# Minibinder variants against a helix-turn-helix DNA binding domain protein

Target sequence: MTQDDSRSRGDEGNCVWHESDPYVDERHRLDNERNPADPDDATPWEVTALEFIDEVMSAATSDRGFDPDSYSAPMGKRQGVRQNNMPWMGEIKTQGVHRASEGGRREYRVYFAEPDLGRALLAALLAHKTRKQTTQKIRNTLVPVSSSRQSAQIRSAVGIVRRWCNAKGVGWRTLR

Starting binder sequence: SLRATIKLAKGILERHSDLESEEFEAIFAKGEEDAASAESPEQEKAFQDAFDDRFFELFVKLYIRRLKRQLRQQ

Folding the sequences together gives this model.
């Protein structure tokens, strides 16, 4: 199943996560928000987002691997992102809870790639988007903030993957 | 899916065994009941949002309580 574009090598487990500098920077920012010096300043969505991310990522390192529902792949084409040698990209989605000034739910995403380096997975970008709650209460449906911002996030993640792999002197799994 | 979310929530609790509470059992039971009764994708999404709210409201409460205990020891 290594050629199935909808599947990650993480499905078979025993992977090793690598983290880009942008991912580490954003992770540190969120870690500081969930463990502030005054615990009354902690925010619920950072706690929930990081716990989901940790749980999903740890599955790929275990013997069991990813649950197929834990990520979407491949990212890019459906979002209008096309490039030569396009890296295969997966997206881990979280179930964040947010009721503050944004008026909706903040959903965190980890965009990840598969470098040609053993059983590596690369966490390239940690990003978010907000689903706003509307006055349309018939179905209690949340309206996404913007789907076009996902294409910009994917382009950023692609750039990060290329830079990381080039610095390591390795290739990456390509889309197609 | 709601069933996948419940499984993830149980995994989270396993990493935080000092935060377990009998109240989580009721939350998981309600989530399973809702998963079995969902009649549409829209209803399942609403049940998933409700489970997330119930689970993480309690989880965050206990997490903050633990932080307060840890800071008192400084």
């Amino acid at each position: 199943m290594t050629q199935d574009d909808s599947r990650s090598r993480g499905d078979e487990g025993n992977c090793v996560w690598h983290e880009s500098d942008p991912y580490v920077d954003e992770r540190h920012r969120l870690d500081n928000e969930r463990n502030p010096a005054d615990p009354d300043d902690a925010t619920p969505w950072e706690v929930t987002a990081l716990e989901f991310i940790d749980e999903v990522m740890s599955a790929a390192t275990s013997d069991r691997g990813f649950d197929p529902d834990s990520y979407s792949a491949p990212m890019g084409k459906r979002q209008g992102v096309r490039q030569n040698n396009m890296p295969w990209m997966g997206e881990i989605k979280t179930q964040g809870v947010h009721r503050a000034s944004e008026g909706g739910r903040r959903e965190y995403r980890v965009y990840f790639a598969e470098p040609d380096l053993g059983r590596a997975l690369l966490a390239a970008l940690l990003a978010h988007k907000t689903r706003k709650q509307t006055t349309q209460k018939i179905r209690n449906t949340l309206v996404p903030v913007s789907s076009s911002r996902q294409s910009a996030q994917i382009r950023s993640a692609v750039g990060i993957v290329r830079r990381w792999c080039n610095a390591k002197g390795v290739g990456w799994r390509t889309l197609r | 899916s709601l069933r996948a979310t419940i499984k993830l929530a149980k995994g989270i609790l396993e990493r935080h065994s000092d935060l377990e509470s009998e109240e989580f059992e009721a939350i998981f039971a309600k989530g399973e009941e809702d998963a079995a009764s969902a009649e549409s994708p829209e209803q399942e999404k609403a049940f998933q949002d409700a489970f997330d709210d119930r689970f993480f409201e309690l989880f965050v409460k206990l997490y903050i309580r633990r932080l307060k205990r840890q800071l008192r020891q400084q």

All structures and binding effects described here are computed predictions, and none has been measured.

## 1. Ile12Leu

Relative to the starting design, Ile12Leu makes the predicted interaction with the target weaker. Ile12, in the binder's first helix, rests against target Glu51 and Phe52. With leucine there, the binder cannot be placed reliably, so its new contacts are unknown. The two side chains are equal in size and differ in branching, which suggests that this site is sensitive to shape. The starting design remains the current lead.

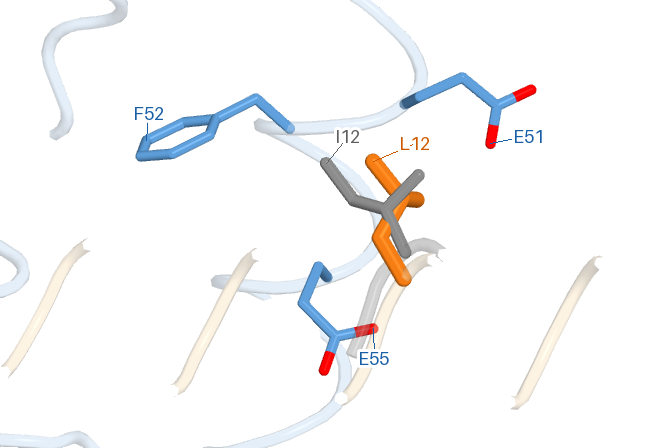
Ile12Leu, with the old side chain in gray, the new one in orange, and target Glu51, Phe52 and Glu55 in blue. Dashes in these pictures mark polar contacts in a single prediction; some don't hold up in repeat predictions, and the text doesn't count them.

## 2. Phe59Val

As a result of Phe59Val, predicted affinity decreases sharply. In the current lead, Phe59 extends from the third helix to lie against target Val47 and Glu51. The valine design yields no dependable model of the complex. A short, branched side chain probably cannot cover the surface that the flat ring reaches, and Phe59 stays.

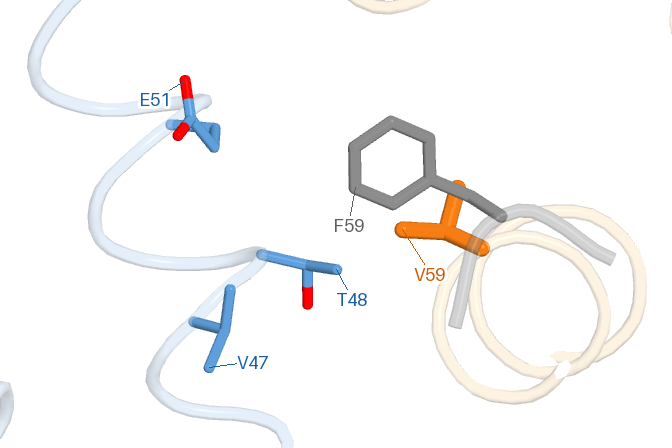
Phe59Val beside target Val47, Thr48 and Glu51.

## 3. Leu71Ile

If Leu71Ile is introduced into the binder, binding is expected to stay about the same. Either side chain, near the end of the third helix, sits against target Pro39. Elsewhere, binder Ser1 gains a backbone hydrogen bond to target Asp69, and binder Lys7 comes near the similarly charged target Arg64. The mutation is not kept.

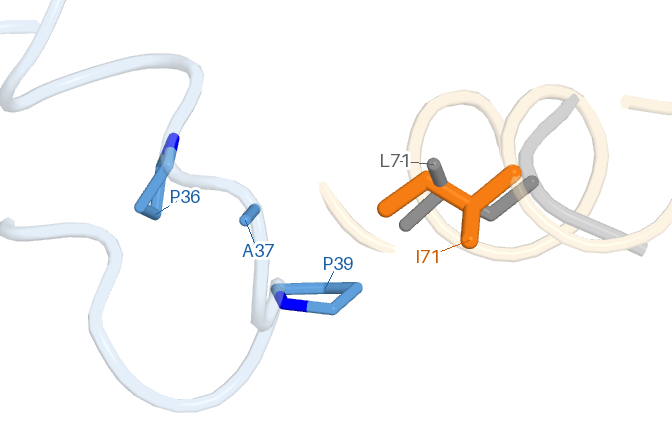
Leu71Ile with target Pro36, Ala37 and Pro39.

## 4. Ala4Thr

If we introduce Ala4Thr, what we see is tighter predicted binding. Ala4, in the binder's first helix, only grazes target Asp69, whereas threonine forms a hydrogen bond with it. A hydroxyl is a good partner for a carboxylate, which plausibly explains the gain.

Binder Ser1 also picks up its backbone hydrogen bond to target Asp69. Less favorably, binder Lys7 approaches target Arg64, and binder Asp49 loses its salt bridge to target Arg131. This design becomes the current lead.

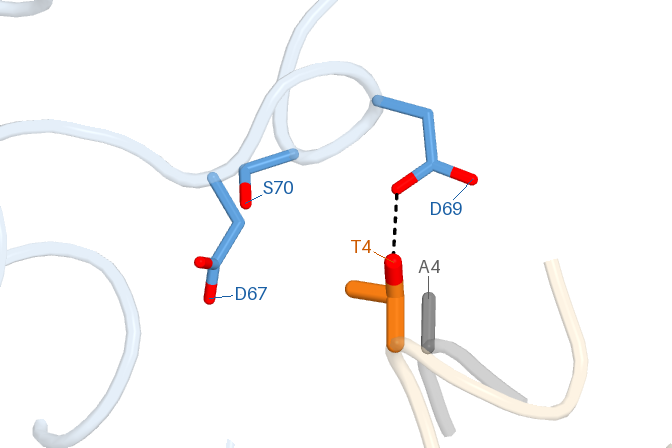
Ala4Thr near target Asp67, Asp69 and Ser70.

## 5. Arg15Ala

Relative to the current lead, Arg15Ala weakens the modelled interaction. Arg15, in the binder's first helix, forms salt bridges with target Glu51 and Glu55, while alanine makes no lasting contact. The likely cost is the loss of a long, positive side chain facing an acidic stretch of target helix. Arg15 is retained.

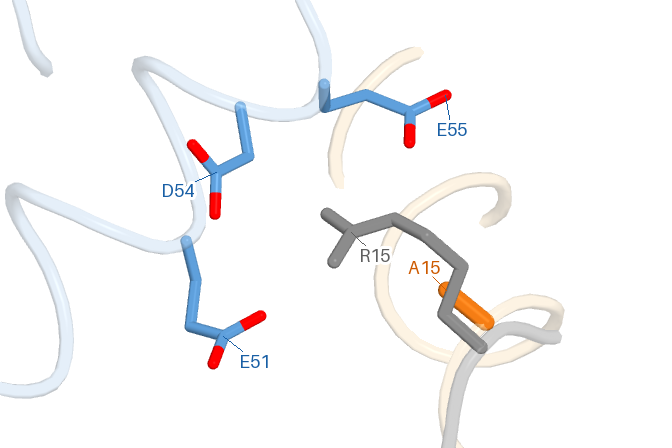
Arg15Ala alongside target Glu51, Asp54 and Glu55.

## 6. Ile12Tyr

As a result of Ile12Tyr, computed affinity falls steeply. In the current lead, Ile12 lies against target Glu51 and Glu55, but the tyrosine design has no reliably predicted binding position. Its large ring and polar tip may fit poorly where even leucine is unfavorable. The current lead is unchanged.

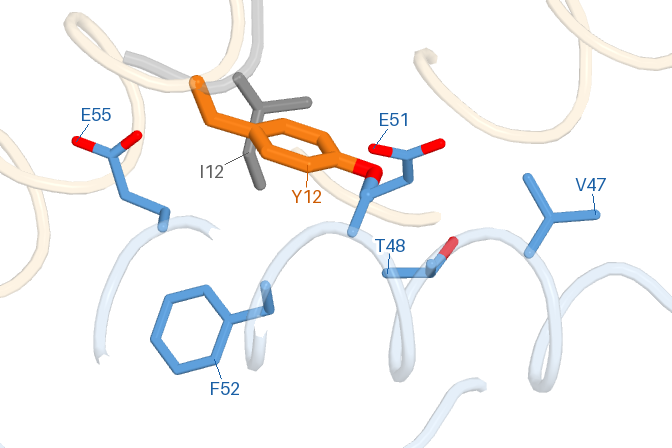
Ile12Tyr among target Val47, Thr48, Glu51, Phe52 and Glu55.

## 7. Ile12Leu and Leu67Gln

If Ile12Leu and Leu67Gln are introduced together, binding is predicted to weaken greatly. Beforehand, binder Ile12 contacts target Glu51 and Glu55, and binder Leu67, in the third helix, contacts target Pro39. The mutated complex is too uncertain to interpret. Ile12Leu is unfavorable alone in the starting design and probably contributes, but Leu67Gln is not tested separately. Neither is carried forward.

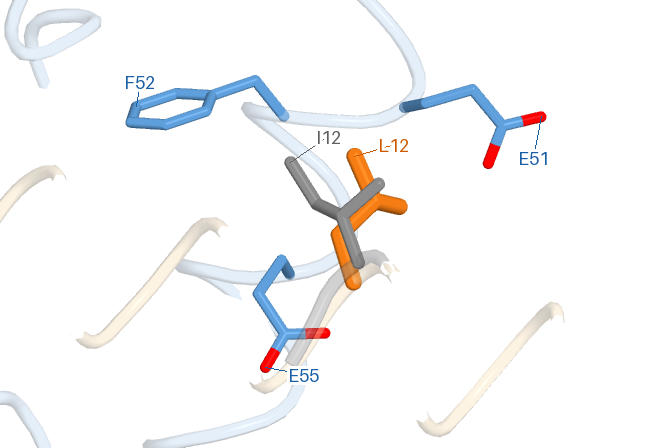
The Ile12Leu mutation with target Glu51, Phe52 and Glu55.

## 8. Lys45Glu

With Lys45Glu introduced, we see steady binding in the prediction. Lys45, in the binder's third helix, only brushes target Gln95, and glutamate makes similarly faint contact with target Arg131. Opposite charges could attract here, but no salt bridge forms, so the position appears too loosely engaged for the reversal to matter. Lys45 stays.

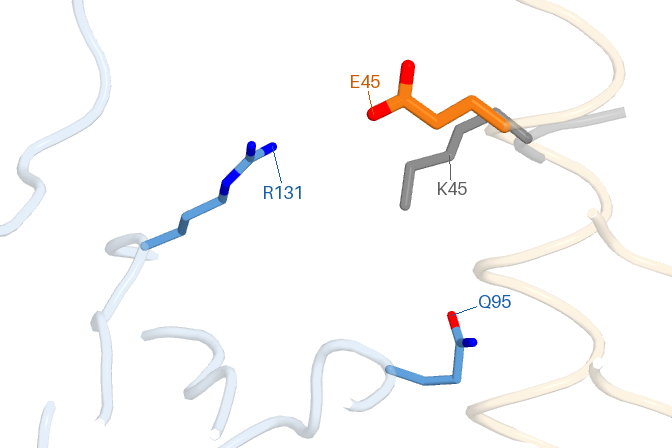
Lys45Glu near target Gln95 and Arg131.

## 9. Leu71Ala

Compared with the current lead, Leu71Ala makes the predicted interaction neither stronger nor weaker. Binder Leu71 leans on target Pro39, which alanine scarcely reaches. Together with the neutral isoleucine result, this suggests that packing at the tip of the helix adds little. The current lead keeps leucine.

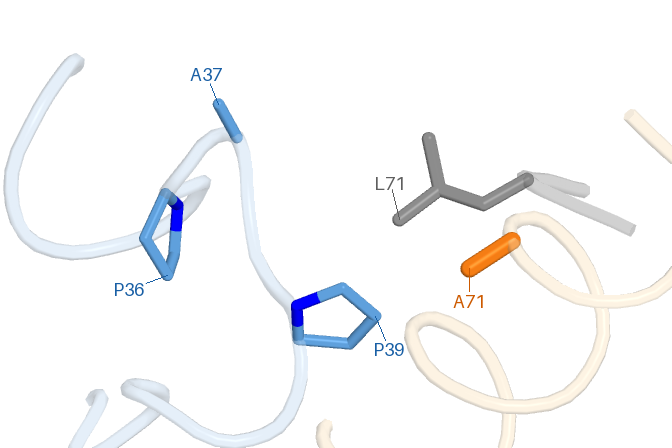
Leu71Ala beside target Pro36, Ala37 and Pro39.

## 10. Ser1Arg

Following Ser1Arg, predicted affinity holds. Ser1, at the binder's N-terminus, hydrogen-bonds to target Asp69 through both backbone and side chain. Arginine gives up those bonds and brings its positive charge near target Lys93. Both changes look unfavorable, so the contacts do not explain the neutral result, although a flexible chain end may adjust easily. Ser1 is retained.

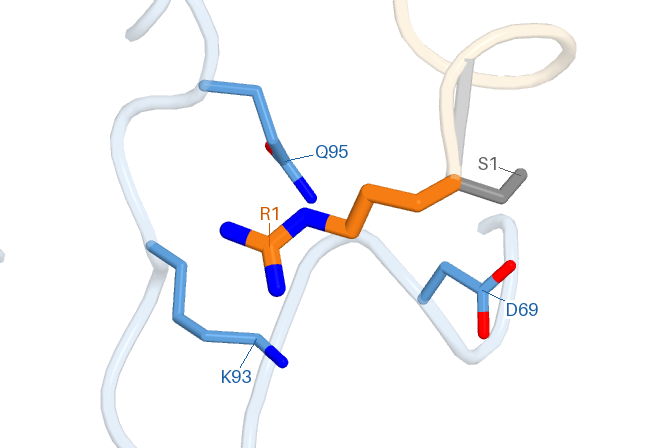
Ser1Arg with target Asp69, Lys93 and Gln95.

## 11. Gly11Phe

If Gly11Phe is introduced into the binder, binding is expected to weaken. Gly11, in the first helix, hardly meets target Glu55, while phenylalanine presses against target Glu55 and Arg64. Binder Gln48 gains a hydrogen bond to target Gln95, and binder Asp49 regains its salt bridge to target Arg131. Binder Ser1 loses its backbone bond to target Asp69, and binder Lys7 moves away from target Arg64.

These contacts do not readily account for the decline. One possibility is that the bulky ring disturbs the seating of the first helix. Gly11 stays.

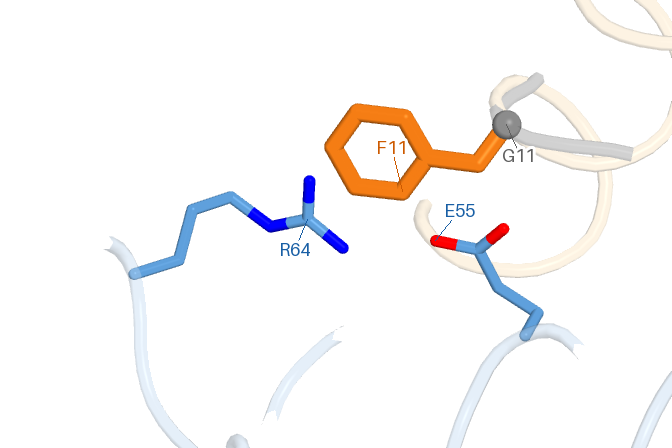
Gly11Phe next to target Glu55 and Arg64.

## 12. Arg15Glu and Lys68Val

If we introduce Arg15Glu and Lys68Val, we see much looser predicted binding. In the current lead, Arg15 pairs with target Glu51 and Glu55. Binder Lys68, in the third helix, lies on target Pro39 and forms a salt bridge with target Asp40.

No trustworthy arrangement emerges for the new design. Both mutations remove a positive partner for target acids, and glutamate probably adds repulsion, but their shares of the loss cannot be separated. Both are dropped.

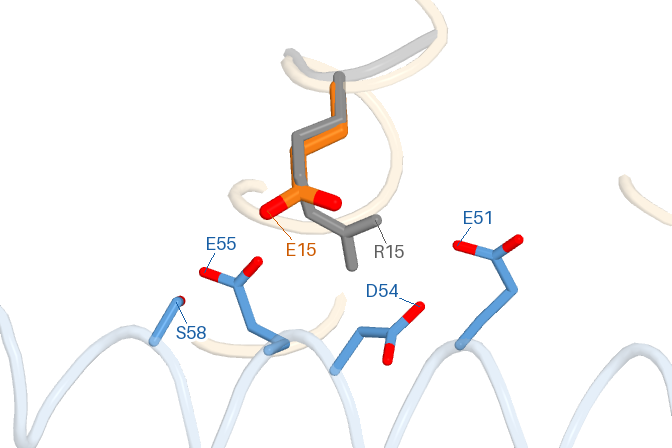
Arg15Glu, overlaid on the earlier design's pose, with target Glu51, Asp54, Glu55 and Ser58.

## 13. Asp52Val and Leu67Ala

Relative to the current lead, Asp52Val and Leu67Ala together make the modelled interaction stronger. Both lie in the third helix. Binder Asp52 only skims target Phe52 and Gln95, whereas valine settles against Gln95. At binder position 67, alanine preserves leucine's contact with target Pro39. Binder Gln48 also gains a hydrogen bond to target Gln95, and binder Lys7 is no longer close to target Arg64.

Trading a poorly engaged charge for nonpolar packing may help, as may a smaller side chain beside the proline, but neither mutation is tested alone. Both join Ala4Thr in the current lead.

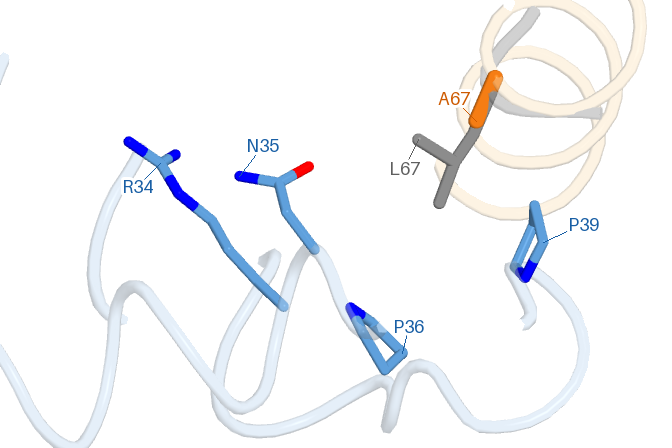
Leu67Ala with target Arg34, Asn35, Pro36 and Pro39.

## 14. Ser1Lys and Ile12Arg

As a result of Ser1Lys and Ile12Arg, computed affinity drops greatly. Before the change, binder Ser1 hydrogen-bonds to target Asp69, and binder Ile12 nestles among target Glu51, Phe52 and Glu55. Afterward, the binder's placement is uncertain.

Position 1 tolerates a positive residue in design 10, while position 12 has tolerated no replacement, so Ile12Arg is the likelier cause, though it is not isolated here. Nearby acids do not necessarily make a packing site suitable for arginine. Neither mutation is kept.

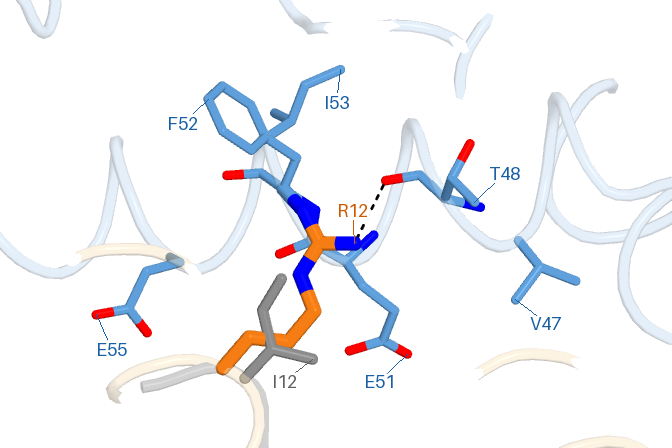
Ile12Arg among target Val47, Thr48, Glu51, Phe52, Ile53 and Glu55.

## 15. Phe59His and Tyr63Ala

If Phe59His and Tyr63Ala are introduced into the third helix, binding is predicted to weaken. Histidine gives up the phenylalanine's packing against target Val47 and Glu51 and only grazes target Thr48. Binder Tyr63 hydrogen-bonds to target Asn35 and covers target Val47, while alanine holds no stable contact.

Binder Ala9 and Phe55 now meet target Phe52, but binder Val60 leaves target Pro44, and binder Ala67 and Lys68 stop packing against target Pro39. This suggests that the later part of the helix loosens, though neither mutation can be singled out. The current lead stands.

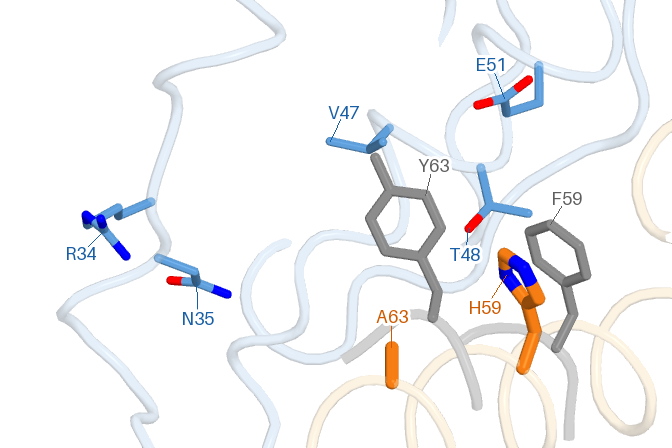
Phe59His and Tyr63Ala with target Arg34, Asn35, Val47, Thr48 and Glu51.

## 16. Phe59Ile

If we introduce Phe59Ile, the prediction shows far looser binding. Binder Phe59 spans target Val47 and Glu51, but isoleucine finds no consistent partner. Binder Tyr63 also loses its hydrogen bond to target Asn35, and binder Lys68 its packing against target Pro39. As with valine, hydrophobicity alone seems insufficient without the reach and flat face of the ring. Phe59 stays.

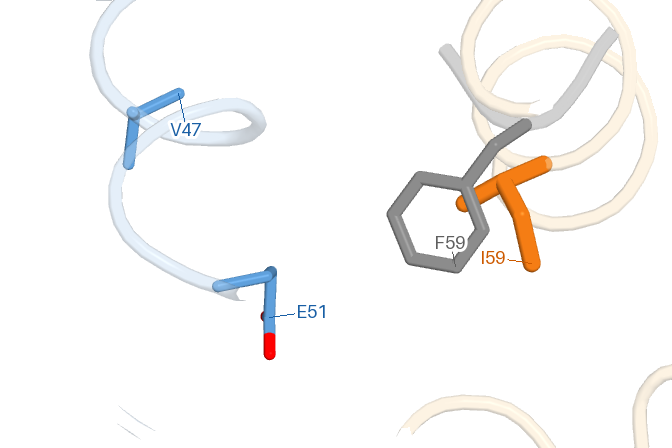
Phe59Ile beside target Val47 and Glu51.

## 17. Phe56Ser

Relative to the current lead, Phe56Ser makes the predicted interaction much stronger. Phe56, in the binder's third helix, contacts target Thr48, Glu51 and Phe52. Serine instead sits against target Trp45 and Thr48 and hydrogen-bonds to Thr48. Target Phe52 gains new partners in binder Ala9 and Phe55.

The smaller side chain may let the helices settle closer to the target while its hydroxyl supplies a polar match. The mutation is carried forward.

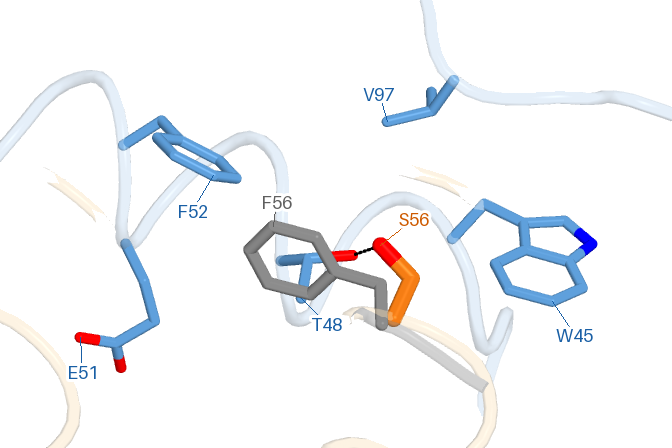
Phe56Ser with target Trp45, Thr48, Glu51, Phe52 and Val97.

## The final design

Design 17 is the best overall, with predicted binding far stronger than that of the starting design. It carries Ala4Thr, Asp52Val, Phe56Ser and Leu67Ala.

Final binder sequence: SLRTTIKLAKGILERHSDLESEEFEAIFAKGEEDAASAESPEQEKAFQDAFVDRFSELFVKLYIRRAKRQLRQQ

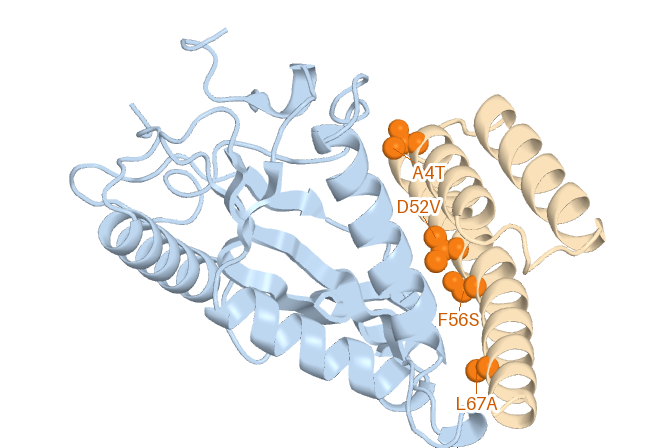
The final complex, with the target in pale blue, the binder in pale orange, and side chains that differ from the start as orange spheres.

## What this target wants from a binder

In the binder's first helix, the predictions favor isoleucine at position 12, fitted against target Glu51, Phe52 and Glu55, and arginine at 15 to pair with those glutamates. Threonine at 4 offers a hydroxyl to target Asp69.

In the third helix, they favor phenylalanine at 59, over target Val47 and Glu51, but a small, polar serine at 56, beside target Trp45 and Thr48. Valine at 52 and alanine at 67 are supported as a pair. Binder Tyr63 and Lys68, which bond to target Asn35 and Asp40 respectively, look worth keeping, although each is changed only alongside another mutation.

The final model also places binder Leu8 against target Phe52, Glu55 and Val56, and pairs binder Asp49 and Asp53 with target Arg105, but these positions are untested. Binder positions 1, 45 and 71 make little predicted difference in the single mutations tried.

The predictions argue against reshaping or enlarging binder residue 12, removing the positive charge at 15, placing a bulky ring at 11 or 56, and putting a branched aliphatic side chain at 59.